# Nanobody contacts on an Ada metal-binding domain protein

Target, the Ada DNA repair metal-binding domain-containing protein from an unclassified Pelagibacterium: MAEIIDVDHLYASVAARDRAYLGQAYVGVRSTGIFCTMGCPSRTPLKKNCRFFETVEDCVAAGFRACKRCRPEQ

Starting nanobody (VHH): QVQLQESGGGTVQPGGSLKLSCSAAPESASSIGAMGWFRQAPGQEREFVAGIRLRYGYTYYADSVKGRFTISRDNAMNAVYLQMNSVKAEDTAVYYCAASHGLVVDDSEEYWDYWGQGTQVTVSS

This is the structural model for those sequences.
Amino acid sequence: MAEIIDVDHLYASVAARDRAYLGQAYVGVRSTGIFCTMGCPSRTPLKKNCRFFETVEDCVAAGFRACKRCRPEQ
Amino acid sequence: QVQLQESGGGTVQPGGSLKLSCSAAPESASSIGAMGWFRQAPGQEREFVAGIRLRYGYTYYADSVKGRFTISRDNAMNAVYLQMNSVKAEDTAVYYCAASHGLVVDDSEEYWDYWGQGTQVTVSS
Repeated sequence: MAEIIDVDHLYASVAARDRAYLGQAYVGVRSTGIFCTMGCPSRTPLKKNCRFFETVEDCVAAGFRACKRCRPEQ
Repeated sequence: QVQLQESGGGTVQPGGSLKLSCSAAPESASSIGAMGWFRQAPGQEREFVAGIRLRYGYTYYADSVKGRFTISRDNAMNAVYLQMNSVKAEDTAVYYCAASHGLVVDDSEEYWDYWGQGTQVTVSS
């Protein structure tokens, strides 16, 4: 049974710094223009400011730049 | 900017089948992570129907269409399809194609970046 992927599920992973999505999903923060790994140690962004992407390339295409702390592009 | 073009709408009898198509304009299509379909009946809110993550082909369906509709992709053509089988009167709606740079397959409209113009599907005898 396929499960819908939604913002609530992905945001819970960001807030918990859940390693399950490392390398498989990235979070872009609209308020800063920065994208991070799902396990980034920086302050958890507000849910309304989050977008989720499969690849670094998708983040860049959407206009986000890489976080200097978690270095998601590396 | 991505432009989405729907086709395939029309009139179909209850229990019948119809296939909808949606293609994305080429320049930005390589950065699209997900595509899907929503629908809106008169006087109703637009609701999620089906979605697909383009890179892995994972598919997702609203409970109301599960087992009757199939979403598929053609990445070479930057297109997705909605095969509608065993249609019911309640499937009558305008069907909208949607796309996102992100990986969201979500029933919330705000997380989809691009929308088609819509194509009418009418289920009637």

The site spans the target's N-terminal segment, a strand from Arg51 to Phe53, the loop residue Glu54, and a helix carrying Asp58, Ala61 and Ala62. The nanobody meets it mainly through CDR2 and CDR3. Numbering is sequential along each chain and follows no antibody scheme. All structures and binding effects here are computed, not measured.

## CDR3 along the N-terminal segment and strand

D107A removes a CDR3 carboxylate that only grazes target Ile4. The mutant is predicted to bind more weakly than the starting design and is dropped. It has no reliable modelled pose, and so faint a contact does not explain the loss.

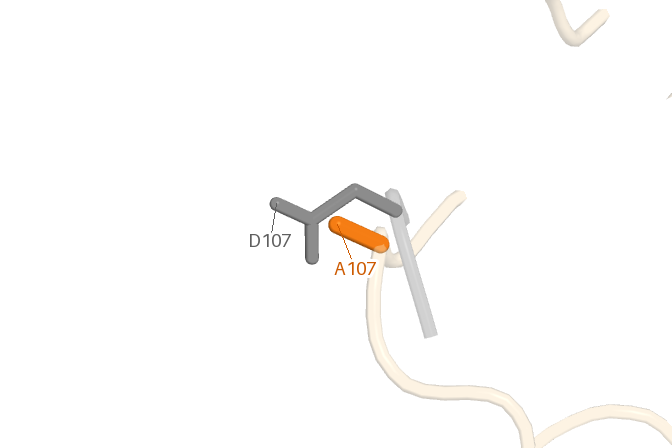
D107A, with the old side chain gray and the new one orange; target residues, blue in other close-ups, are too distant to be drawn. Dashes in these pictures mark polar contacts in a single prediction; only those that persist from model to model count as bonds in the text.

V105R replaces a CDR3 valine whose backbone hydrogen-bonds to that of target Ile5. The mutation is predicted to boost binding and is kept. Arg105 lies against target Val7, and binder Glu110 gains a salt bridge to target Arg30. The benefit may come from the longer side chain, a resettling of the loop, or both.

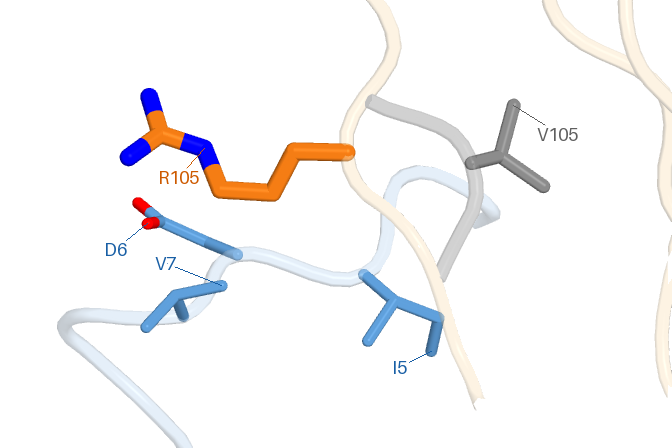
V105R near target Ile5, Asp6 and Val7, with the old binder laid onto the new pose.

H101V puts a small branched residue where a CDR3 histidine rests against target Phe53, Ala61 and Ala62. Predicted binding is weaker than for the best design so far, so histidine stays. Val101 contacts target Arg51 instead. Other contacts rearrange: binder Glu110 trades its salt bridge with target Arg30 for a backbone hydrogen bond to Arg51, while binder Arg53 and Ser100 lose contacts and Tyr111 gains some. Valine probably cannot cover the patch between strand and helix as the ring does.

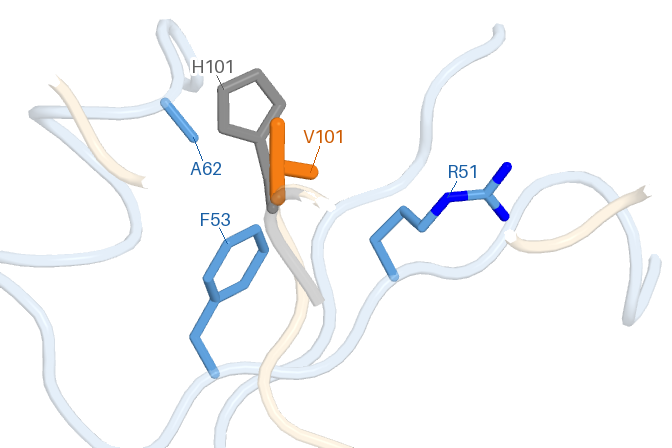
H101V near target Arg51, Phe53 and Ala62, with the old binder laid onto the new pose.

## The acidic patch at target Glu54 and Asp58

R55T replaces the CDR2 arginine that forms salt bridges with target Glu54 and Asp58. This mutant is predicted to bind far more weakly and is discarded. Thr55 still touches Glu54 and hydrogen-bonds to it, but a short neutral side chain apparently cannot stand in for a charge that reaches both carboxylates.

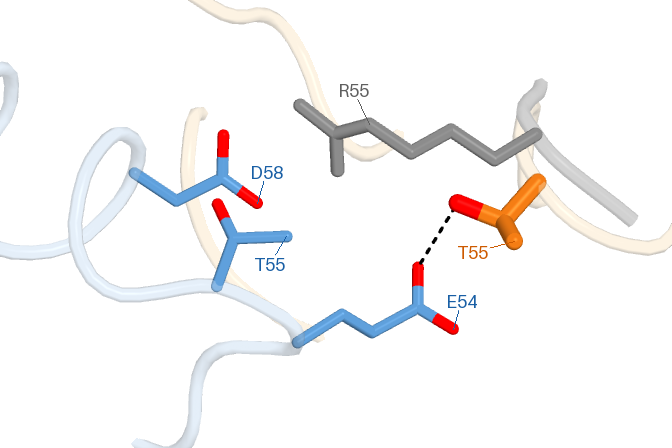
R55T beside target Glu54, Thr55 and Asp58.

R55G removes the same salt-bridging side chain altogether. It is predicted to diminish binding sharply, and Arg55 is retained. The mutant cannot be placed on the target with confidence. Added flexibility may contribute, but what glycine and threonine share is the loss of arginine's charge and reach.

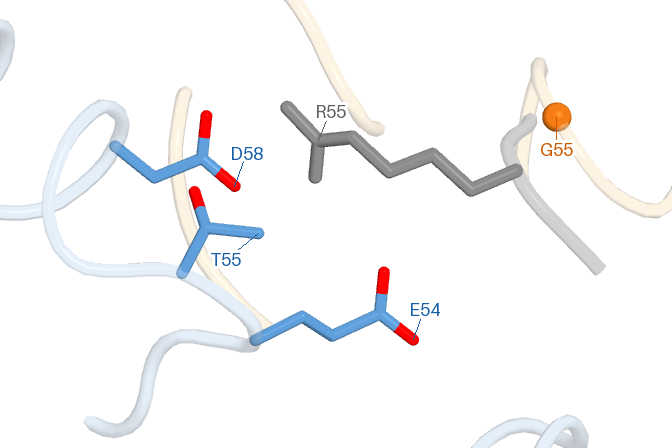
R55G beside target Glu54, Thr55 and Asp58.

G33A adds a methyl group in CDR1, where glycine just brushes target Glu54. The mutant is predicted to bind more tightly, so G33A joins V105R in the best design so far. Ala33 makes only marginal contact with target Asp58, and binder Arg53 loses its salt bridge to target Glu54. These contacts do not account for the gain; alanine may steady the loop.

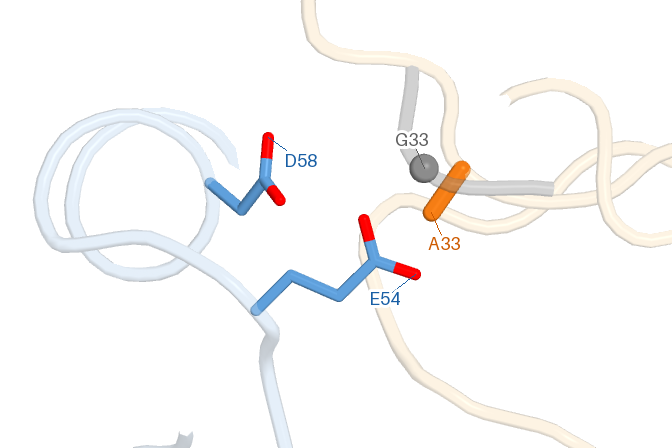
G33A near target Glu54 and Asp58.

## Target Arg51, Arg30 and the rim

D113N neutralizes the CDR3 aspartate that pairs with target Arg51. The mutation is predicted to diminish binding and is not kept. Asn113 finds no lasting partner, and binder Ser100 and Tyr111 lose their hydrogen bonds to Arg51, although binder Glu110 gains a salt bridge to it. The aspartate may hold this arginine in place for its other partners.

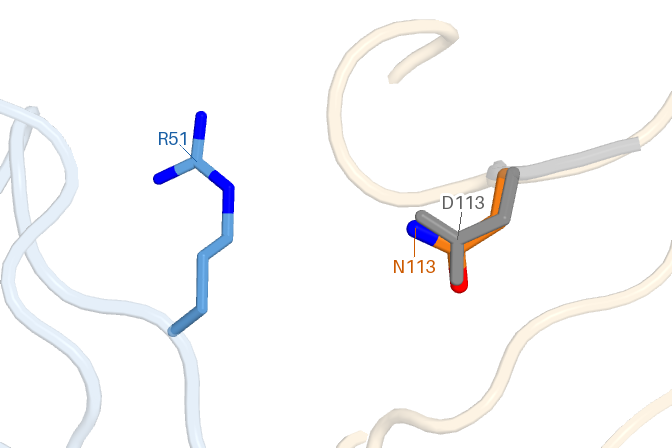
D113N beside target Arg51.

E110R reverses the charge of the CDR3 glutamate bridged to target Arg30. Predicted binding is about the same, and Glu110 stays. Arg110 now sits near the like-charged Arg30, which suggests that the pairing contributes little, perhaps because water screens these flexible side chains. Binder Tyr56 also picks up contact with target Ala2.

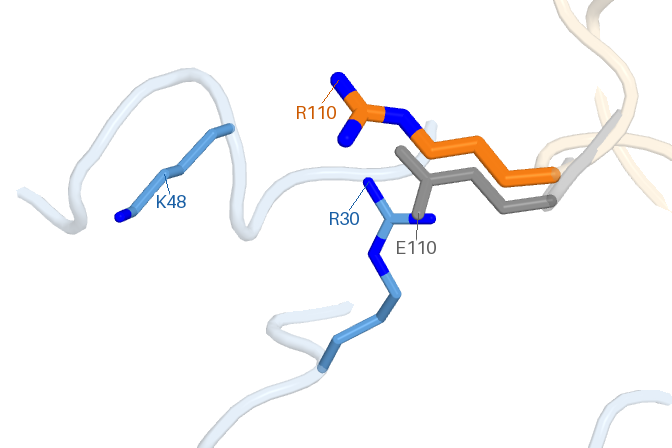
E110R near target Arg30 and Lys48.

Y58N exchanges a CDR2 ring lying on target Ala2 and Ile4 for a small amide. The mutant is predicted to bind about as well and is not carried forward. Asn58 hardly reaches Ala2, while binder Arg53 regains its salt bridge to target Glu54. Either the ring's packing matters little or the restored bridge offsets its loss.

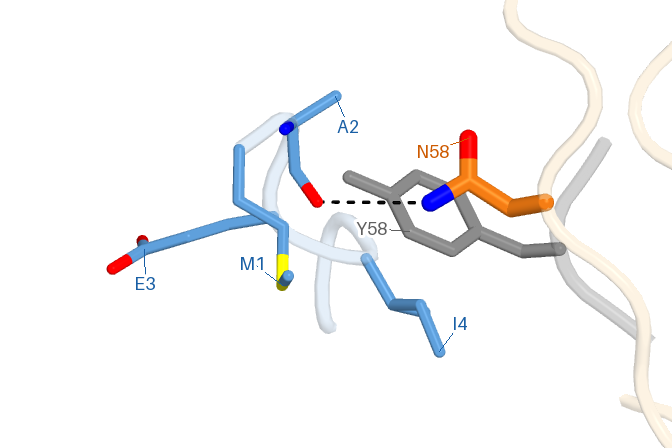
Y58N beside target Met1, Ala2, Glu3 and Ile4.

S31Y places a large ring in CDR1, where serine skims target Asp58 and Ala61. Binding is predicted to weaken, so serine remains. Tyr31 leans on target Glu57 and Ala61, and the bridge from binder Arg53 to target Glu54 returns, but binder His101 loses contact with target Phe53. The added bulk may disturb packing that is worth more than the new contacts.

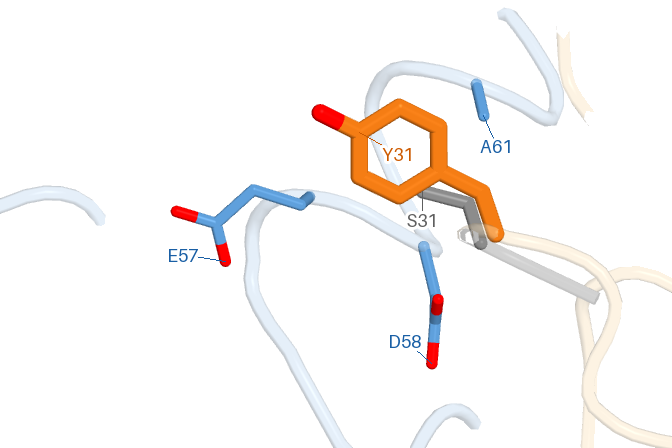
S31Y near target Glu57, Asp58 and Ala61.

E110D shortens the binder's acidic partner for target Arg30 by one methylene. This leaves predicted binding essentially unchanged, and the mutation is not adopted. Asp110 scarcely contacts Arg30. Together with the charge reversal, this suggests that the salt bridge from position 110 is dispensable.

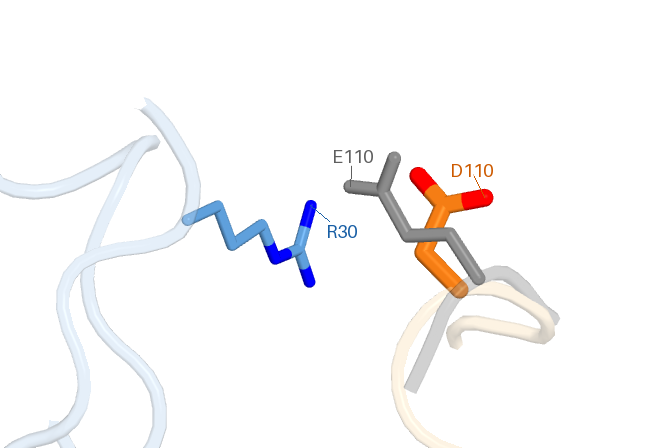
E110D beside target Arg30.

## The strand and its flanking charges

G102V adds a branched side chain to a CDR3 glycine in light contact with target Arg51, Phe52 and Phe53. The mutation is predicted to diminish binding greatly and is rejected. No dependable pose emerges. Valine may crowd the strand or disfavor a backbone shape that glycine allows, just where binder Leu103 pairs its backbone with target Phe52.

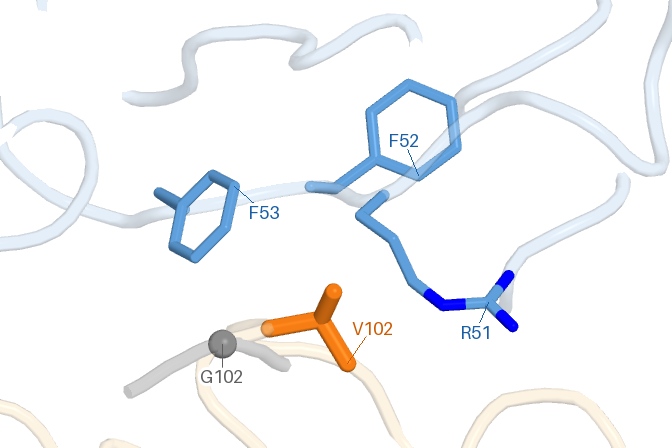
G102V beside target Arg51, Phe52 and Phe53.

H101W enlarges the binder ring that sits on target Phe53, Ala61 and Ala62. The mutant is predicted to bind much more weakly, and His101 is kept. Its pose is uncertain, but the indole is plausibly too large. Since valine also loses ground, the patch seems to need a particular size and shape more than extra hydrophobicity.

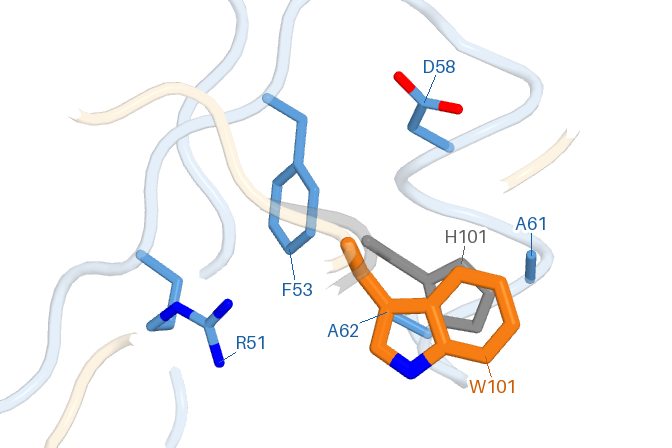
H101W among target Arg51, Phe53, Asp58, Ala61 and Ala62.

Y56W swaps aromatic residues in CDR2, where tyrosine lightly touches target Glu54. Predicted binding holds level, and tyrosine stays. Trp56 hydrogen-bonds to Glu54, a bond that may do little more than replace one with water.

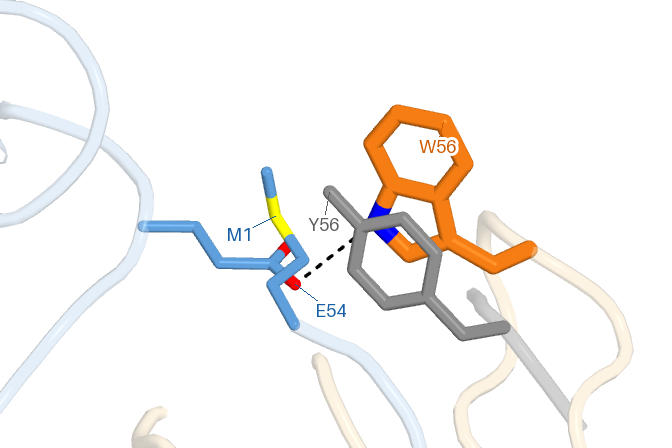
Y56W near target Met1 and Glu54.

A33S adds a hydroxyl to the CDR1 alanine at the edge of target Asp58. There is no appreciable change in predicted binding, so Ala33 remains. Ser33 hydrogen-bonds to target Glu54, binder Arg53 bridges to that same residue, and binder Tyr56 meets target Ala2. Alanine and serine may restrain the loop similarly, with the extra contacts adding little.

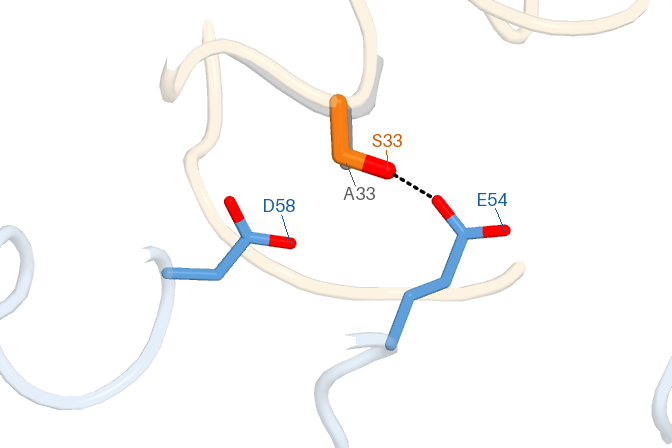
A33S near target Glu54 and Asp58.

Y111D replaces a CDR3 tyrosine that lies against target Arg51 and makes a backbone hydrogen bond to it. The mutation is predicted to boost binding and is carried forward. Asp111 keeps the hydrogen bond and forms salt bridges with target Arg30 and Arg51. A carboxylate shared between these arginines probably suits the basic patch better than a ring does.

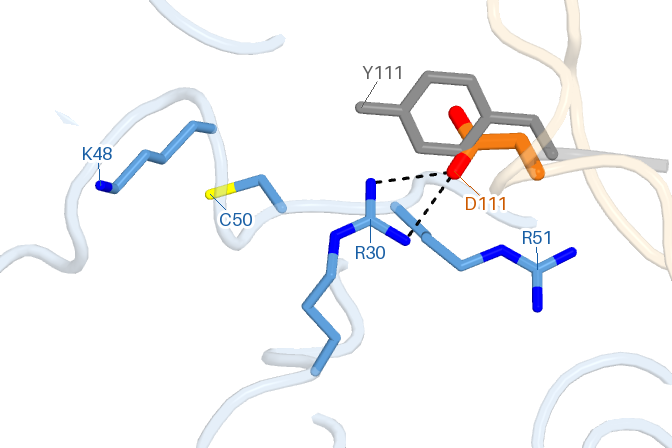
Y111D among target Arg30, Lys48, Cys50 and Arg51.

G102K introduces a long, positive side chain at the binder glycine that skirts target Arg51, Phe52 and Phe53. The mutant is predicted to bind far more weakly than the best design so far and is set aside. Its placement is unreliable. Repulsion from Arg51 is possible, but neutral valine is also costly, so limited room or backbone geometry is the likelier common cause.

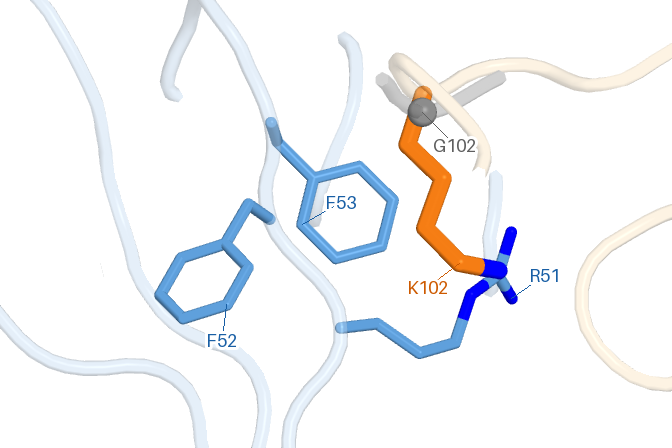
G102K near target Arg51, Phe52 and Phe53, with the mutant laid onto the earlier design's pose.

## The whole interface

The best design overall carries G33A, V105R and Y111D. It is predicted to bind far more tightly than the starting nanobody, and its interface is modelled with confidence.

Final sequence: QVQLQESGGGTVQPGGSLKLSCSAAPESASSIAAMGWFRQAPGQEREFVAGIRLRYGYTYYADSVKGRFTISRDNAMNAVYLQMNSVKAEDTAVYYCAASHGLVRDDSEEDWDYWGQGTQVTVSS

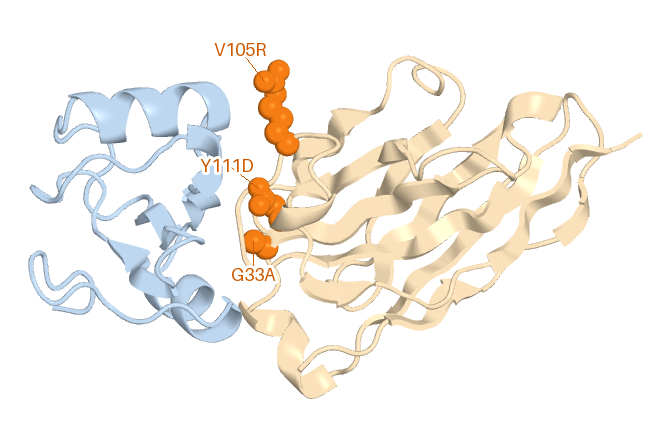
The final complex, with the target pale blue, the binder pale orange and the side chains changed by G33A, V105R and Y111D as orange spheres.

The predictions favor a binder that fits closely along the target strand and complements the charges on either side. At the acidic patch, this means a long positive side chain, binder Arg55, reaching target Glu54 and Asp58. At the basic patch, it means carboxylates at binder positions 111 and 113, both facing target Arg51 and the former also reaching Arg30.

Between the patches, they favor glycine at binder position 102 and a modest ring, histidine, at 101. Binder Leu103 packs along the strand and pairs with its backbone, though no mutant tests it. Arginine is preferred to valine at binder position 105, where it bridges to target Asp8 in the final model, and alanine or serine suits position 33. Binder positions 56, 58 and 110 tolerate the substitutions tried.

The changes to avoid in the binder, according to these predictions, are adding bulk at 102 or 31, replacing the histidine ring at 101 with a much smaller or larger group, and removing the charge at 55, 107 or 113.